# A nanobody against the helix and loop face of MtrA

A lone tyrosine, held in a loop between a proline and an asparagine, is the only aromatic residue in this binding site. Around it lie a greasy helix surface and a run of three glutamates. The target is MtrA, a DNA-binding response regulator from Pseudomonadota, and the binder is a nanobody. Structures and binding changes alike were computed by a model that scores predicted interfaces; nothing was measured.

Target sequence: MREPPAMPRSHRQRVKTILVVDDELASAEVLSLILEEEGYRTFCAANGQQGLARVRDVRPHLVVLDYMMPVMNGAEMGAALRASADTRDIRILMNSSLPEDAVRTHFSKYDAFLRKPYNVDVALTLIAKLLNGDQQLR

Starting binder sequence: QVQLQESGGGLVQAGGSLRLSCAASGNISSLRYIGWYRQAPGKEREFVAAILRSGSTVYADSVKGRFTISRDNAKNTVYLQMNSLKPEDTAVYYCASGFFQYWGQGTQVTVSS

The tyrosine is Y118 and the glutamates are E36, E37 and E38. In the starting model, binder F99 in CDR3 sat against target V30, L31, Y118 and V120, while R32 in CDR1 formed salt bridges with E38 and D121. Each mutant below was compared with the best design so far, the baseline.

## The greasy surface around V30

The first change was Y33F in CDR1, where the binder's tyrosine rested on target V30. Re: Y33F on this binder, the model predicted tighter binding, and the mutant became the baseline. F33 touched I34 and V120 as well as V30. Losing a polar hydroxyl may have suited these aliphatic neighbors.

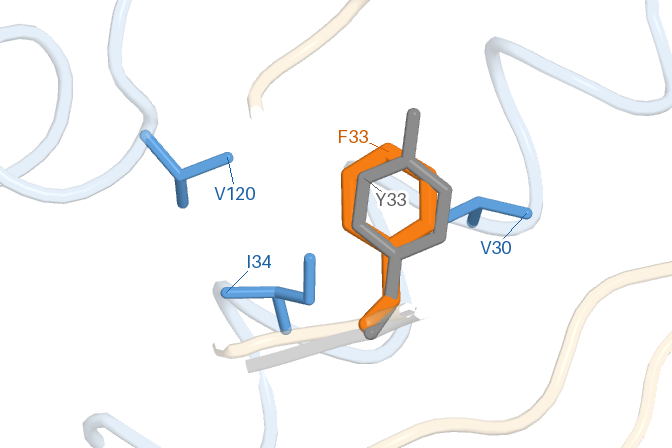
Close-up of Y33F near target V30, I34 and V120, with the old side chain gray, the new one orange and the target blue. The close-ups each come from a single predicted structure, whose polar contacts are dashed; the text follows the consensus of the predictions, so the two can differ.

The next mutant combined V58H, F99V and Q101W. V58 had touched E29 and V30, F99 had covered V30, L31, Y118 and V120, and Q101 had lain on N119 with hydrogen bonds to it. Predicted affinity for the target was greatly reduced, so the baseline stayed. The pose shifted: H58 met L33, W101 spread over P117, Y118 and N119, and V99 held no steady contact. Valine was probably too small to fill phenylalanine's place, though three changes arrived together.

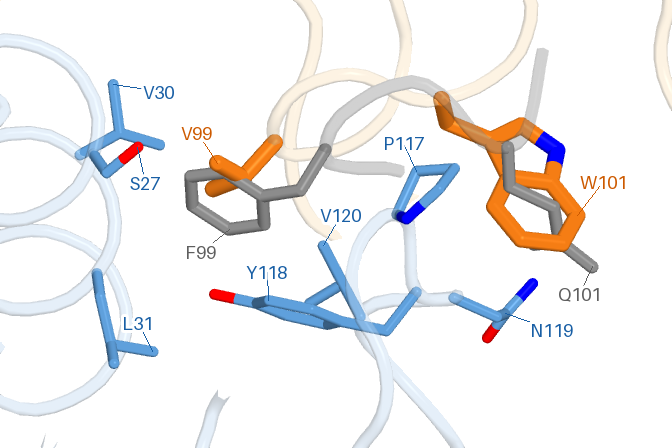
Close-up of F99V and Q101W beside target residues including V30, Y118 and N119.

## The acidic stretch from E36 to E38

S56R came next, in CDR2, where the serine only grazed E37. Computed against the baseline, S56R was positive for binding and was carried forward. R56 formed a salt bridge with E36 and lay along L33. A long, positively charged side chain plausibly suited this acidic patch.

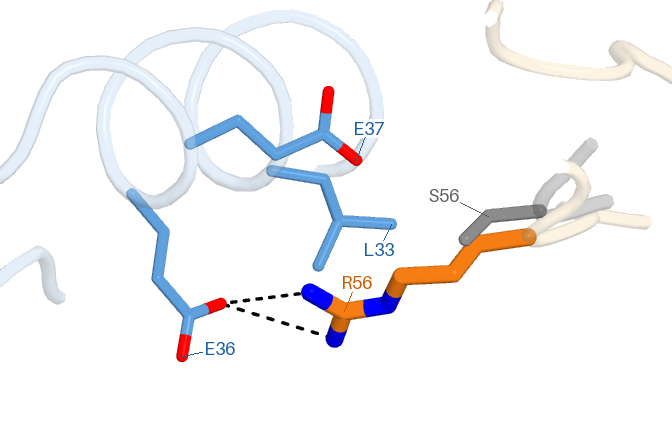
Close-up of S56R beside target L33, E36 and E37.

Another mutant joined L52Y/R56N/F99Y. L52 had rested on L33 and I34, R56 had held E36 and L33, and F99 had covered V30, L31, I34, Y118 and V120. Set against the baseline, this variant was predicted to be a far weaker binder, and it was dropped. The model gave no dependable placement, so no new contacts could be read. Loss of the arginine's charge near E36 may have contributed, but the changes could not be separated.

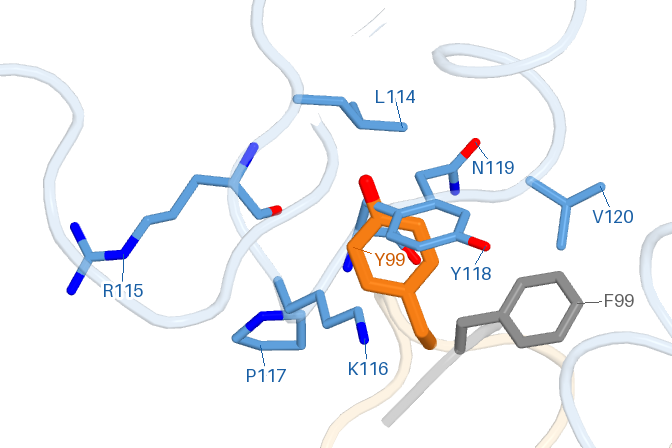
Close-up of F99Y laid onto the earlier design's pose, near target P117, Y118, N119 and V120.

The next mutant carried R32Y/L52V/S54D. R32 had bridged E38 and D121 while resting on V120 and L124; L52 had touched L33 and I34; S54 had hydrogen-bonded to E37. Predicted binding improved, and this became the baseline. Y32 covered I34, V120, D121 and L124 and hydrogen-bonded to D121, while V52 kept L33. D54 put a negative charge near E37, but the neighboring R53 gained salt bridges with E37 and E38, which may have offset it. No single change could be credited.

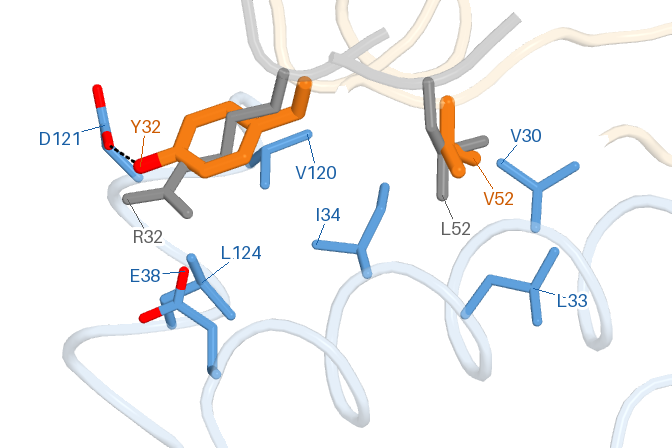
Close-up of R32Y and L52V near target residues including L33, I34, V120 and D121.

## The loop around Y118

A mutant with R53Y/F100W/Y102A followed. R53 had its salt bridges to E37 and E38; F100 lay at the rim near E24, S27 and P117; Y102 brushed N119. Swapping in these three changes was predicted to leave the binder much weaker, and the baseline stood. The binder settled in a different pose, with the Y53 side chain on Y118 and hydrogen-bonded to the backbone of Y118 and N119. W100 made only slight contact with E24, and A102 had no steady contact. Losing R53's positive charge beside the glutamates was one possible cause among three changes.

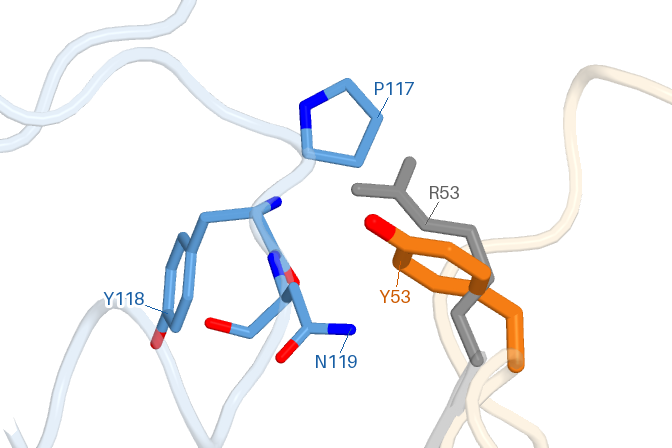
Close-up of R53Y with the old binder laid onto the new pose, near target P117, Y118 and N119.

F100E then tested that rim position alone, where the phenylalanine skimmed E24, S27 and P117. Re: F100E on this binder, predicted binding was about the same as the baseline, which was kept. E100 skimmed only P117, and R53 lost some of its contact with E37. With so little contact before or after, the side chain here probably mattered little.

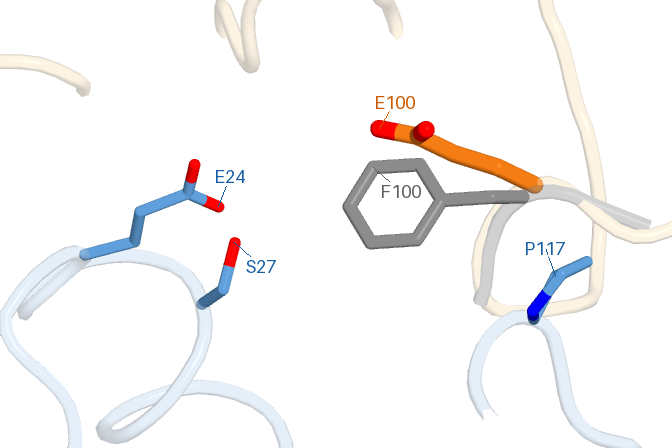
Close-up of F100E near target E24, S27 and P117.

## From L33 and E36 across to V30

R56S came next. In the baseline, R56 had its salt bridge to E36, lay on L33 and used its side chain to hydrogen-bond to the L33 backbone. Predicted affinity after R56S was greatly reduced, and the change was discarded. The model offered no reliable pose. Serine is short and uncharged, so it could not have replaced the salt bridge, a likely reason for the loss.

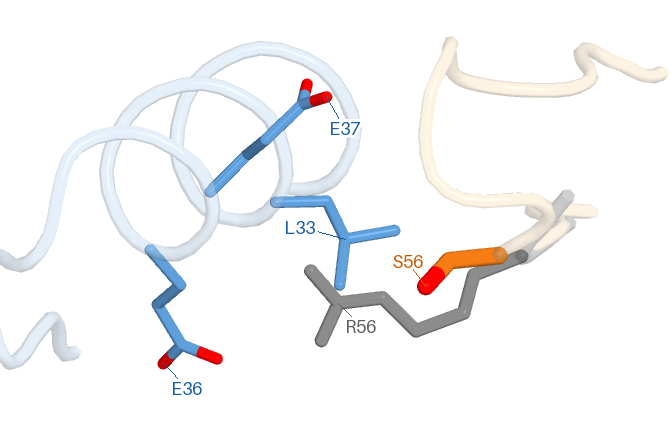
Close-up of R56S near target L33, E36 and E37.

The next mutant paired D54E with R56F. D54 sat against E37 despite their like charges, and R56 held L33 and E36 as before. Computed against the baseline, the pair was strongly negative for binding, so neither change was kept. Its pose was again unreliable. Phenylalanine has bulk but no charge to offer E36, though E54 may also have played a part.

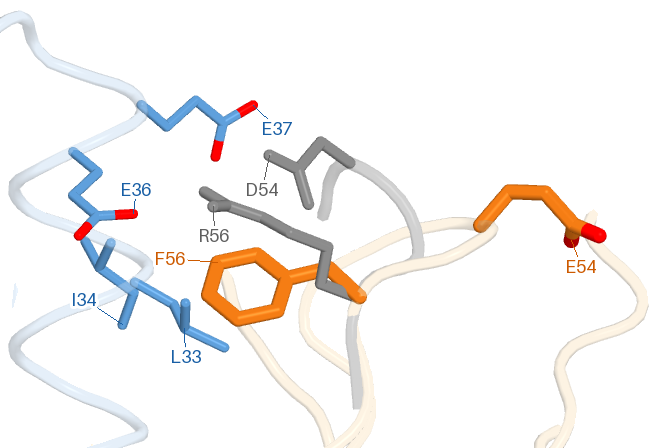
Close-up of D54E and R56F laid onto the earlier design's pose, near target L33, I34, E36 and E37.

F33I changed CDR1, where F33 touched V30, I34 and V120. The F33I variant was predicted to be a far weaker binder than the baseline, which remained in place. No trustworthy pose emerged, so the contacts did not explain the result. Isoleucine is also hydrophobic, so a simple loss of greasiness would not account for it.

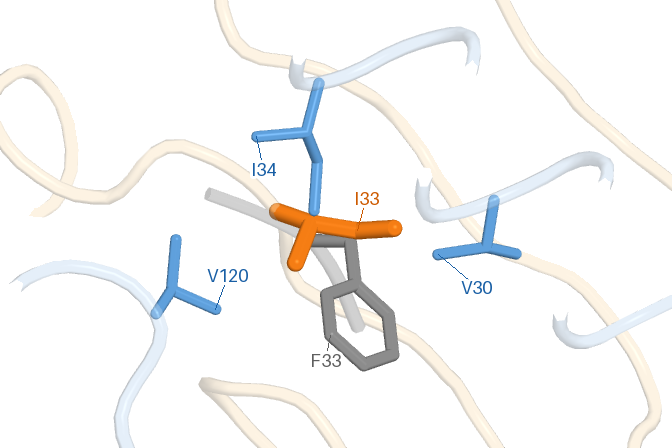
Close-up of F33I near target V30, I34 and V120.

V52P/F100Y followed. V52 rested on L33, and F100 skimmed E24, S27 and P117. Predicted binding deteriorated sharply, and the baseline was retained. The pose could not be trusted. Proline's rigid backbone may have disturbed CDR2, but F100Y was changed at the same time.

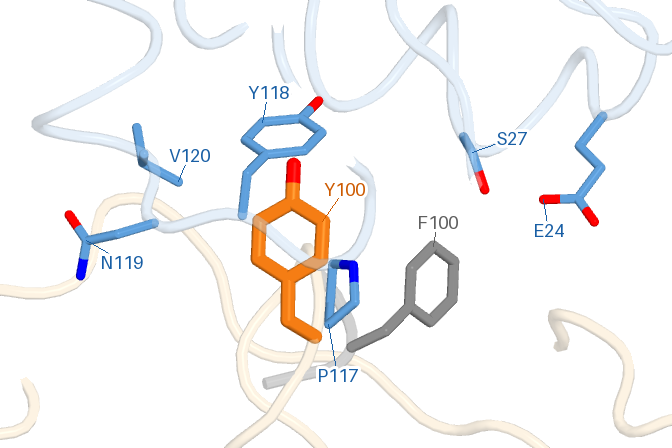
Close-up of F100Y laid onto the earlier design's pose, near target residues including E24, P117 and Y118.

R56I returned to the arginine that contacted L33 and E36. Swapping in R56I was predicted to leave the binder far weaker, and the change was rejected. Once more there was no reliable pose. Isoleucine could suit L33 but cannot pair with E36's charge, which probably counted against it.

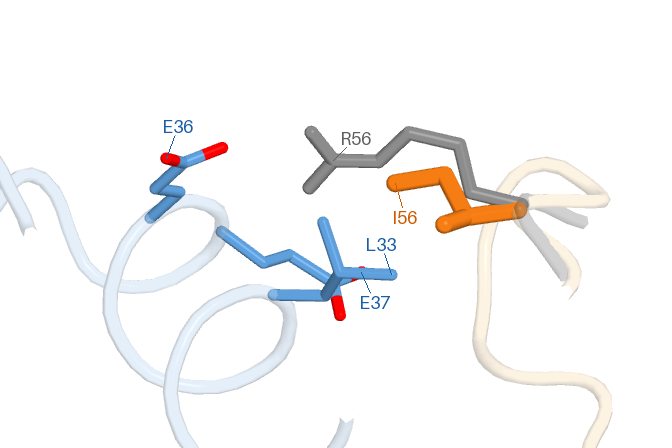
Close-up of R56I laid onto the earlier design's pose, near target L33, E36 and E37.

## Between E37 and N119

The next mutant joined D54S and Q101L. D54 lay close to the like-charged E37; Q101 touched P117, Y118 and N119, and its side chain hydrogen-bonded to the N119 backbone. Re: D54S/Q101L on this binder, tighter binding was predicted, and the pair became the baseline. S54 hydrogen-bonded to E37 through both its backbone and its side chain, and L101 kept all three loop contacts without the hydrogen bond. V52 also reached E37 and F99 reached S27, while F33 lost V120 and R53 lost its salt bridge with E37. Removing the charge clash at E37 probably helped, but Q101L's share was unknown.

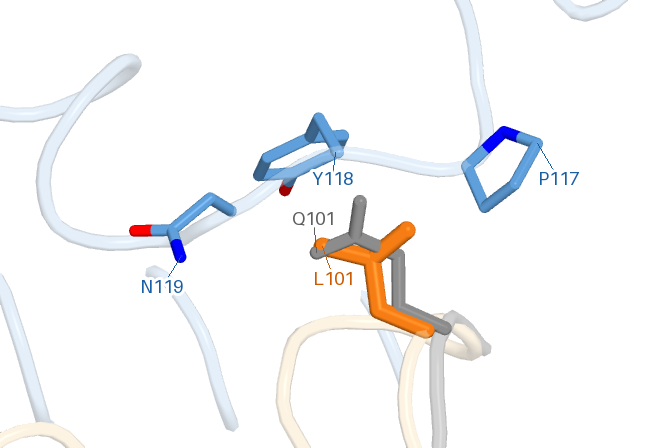
Close-up of Q101L near target P117, Y118 and N119.

V58L altered a CDR2 valine that touched E29 and V30. Predicted affinity was essentially unchanged, and the baseline was kept. L58 still met E29 but no longer V30. Both side chains are aliphatic, which may be why the exchange was tolerated.

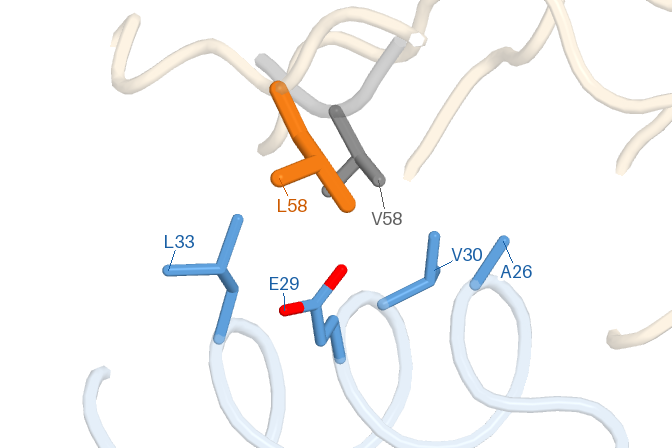
Close-up of V58L near target A26, E29, V30 and L33.

G98Y placed a large aromatic ring where a CDR3 glycine had only brushed Y118, N119 and V120. Computed against the baseline, G98Y was negative for binding and was not carried forward. Y98 touched N119, but L101 lost both Y118 and N119, even as F33 regained V120 and F47 gained V30. The added bulk probably crowded L101 away from the loop.

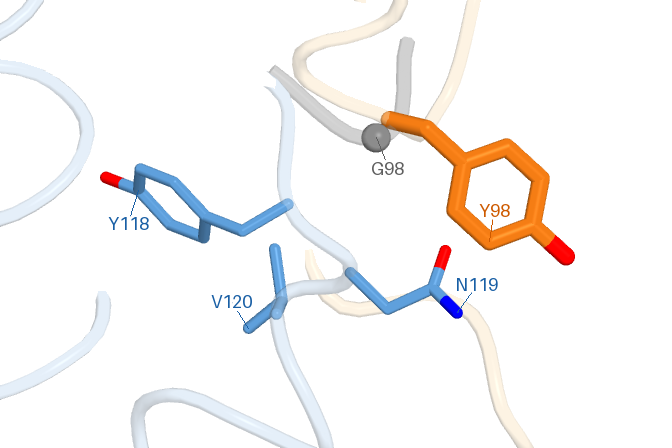
Close-up of G98Y near target Y118, N119 and V120.

## From D121 back to V30

A mutant with Y32N/F100Y/L101S followed. Y32 had covered I34, V120, D121 and L124, with a hydrogen bond to D121; F100 had skimmed S27 and P117; L101 had covered P117, Y118 and N119. This variant was predicted to be a weaker binder than the baseline, which stayed. N32 kept only I34 and V120, S101 kept only P117, and Y100 still just grazed P117. F33 gained V120 and F47 gained V30. Smaller side chains at 32 and 101 probably covered too little, though their effects were not separated.

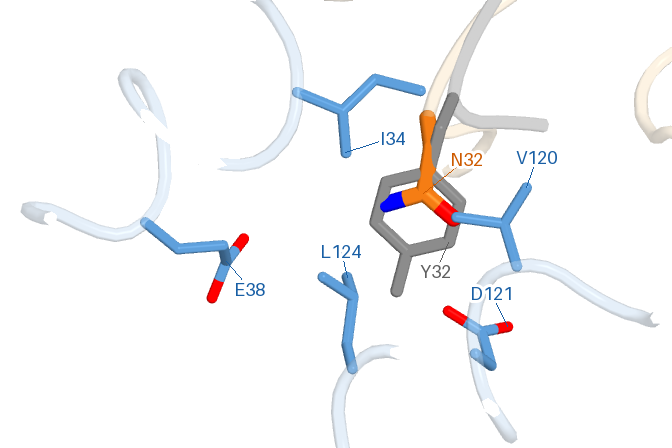
Close-up of Y32N near target I34, E38, V120, D121 and L124.

R53K/F100M changed two lightly engaged residues: R53 grazed E37, and F100 grazed S27 and P117. Predicted binding remained comparable, and the baseline was kept. K53 and M100 made the same light contacts, while F47 gained V30. Lysine preserved the positive charge, consistent with the small effect.

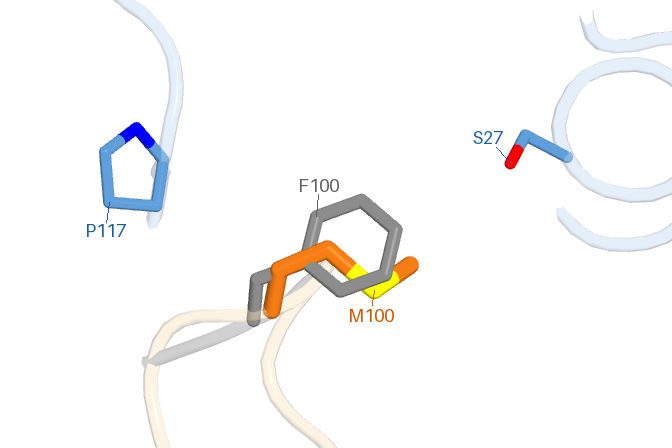
Close-up of F100M near target S27 and P117.

F33S altered the phenylalanine resting on V30 and I34. Swapping in F33S was predicted to leave the binder about equally good, so the baseline did not change. S33 only grazed those two residues. The lost contact did not explain why binding held up.

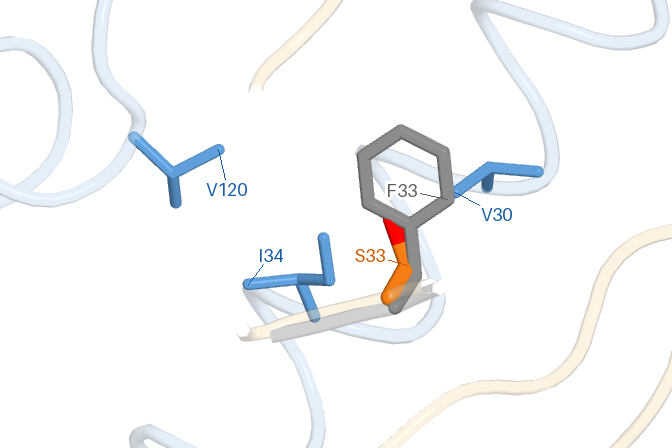
Close-up of F33S near target V30, I34 and V120.

## What this face of MtrA wants

The best design was the D54S/Q101L mutant, predicted to bind far more tightly than the start. It differs from the start by R32Y, Y33F, L52V, S56R and Q101L, with position 54 back to serine.

Final binder sequence: QVQLQESGGGLVQAGGSLRLSCAASGNISSLYFIGWYRQAPGKEREFVAAIVRSGRTVYADSVKGRFTISRDNAKNTVYLQMNSLKPEDTAVYYCASGFFLYWGQGTQVTVSS

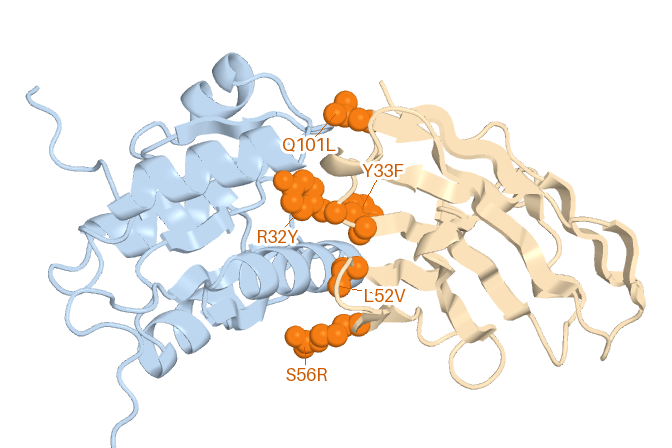
The whole final complex, with the target pale blue, the binder pale orange and the side chains that differ from the start as orange spheres.

The predictions most clearly favor arginine at binder position 56, where it can pair with E36 and lie on L33. Serine and isoleucine each failed there alone, so neither small size nor greasiness was a substitute for its charge.

Elsewhere the lessons are softer. Position 32 appears to want a side chain broad enough to cover I34, V120 and L124 and able to hydrogen-bond to D121, as tyrosine does. Position 54 seems to suit a small hydrogen-bonding residue beside E37; acidic residues look risky, although aspartate did appear in one improved combination. Phenylalanine at 99 fills the pocket between V30 and Y118, and both replacements came in mutants that fared badly. Leucine at 101 suits the P117 to N119 loop, but it was never tested alone.

Position 52 favors a modest aliphatic residue against L33, and position 58 accepted valine or leucine. Position 33 resists a simple rule: phenylalanine and serine were predicted equal, while isoleucine was much worse. Glycine is the safer choice at 98, where tyrosine's bulk was costly. Positions 53 and 100 offer more freedom: lysine can stand in for arginine at 53, and glutamate was tolerated at 100. Overall, the predictions favor a positive charge for E36, hydrogen bonds for E37 and D121, and hydrophobic cover from V30 to Y118, without extra bulk near the loop.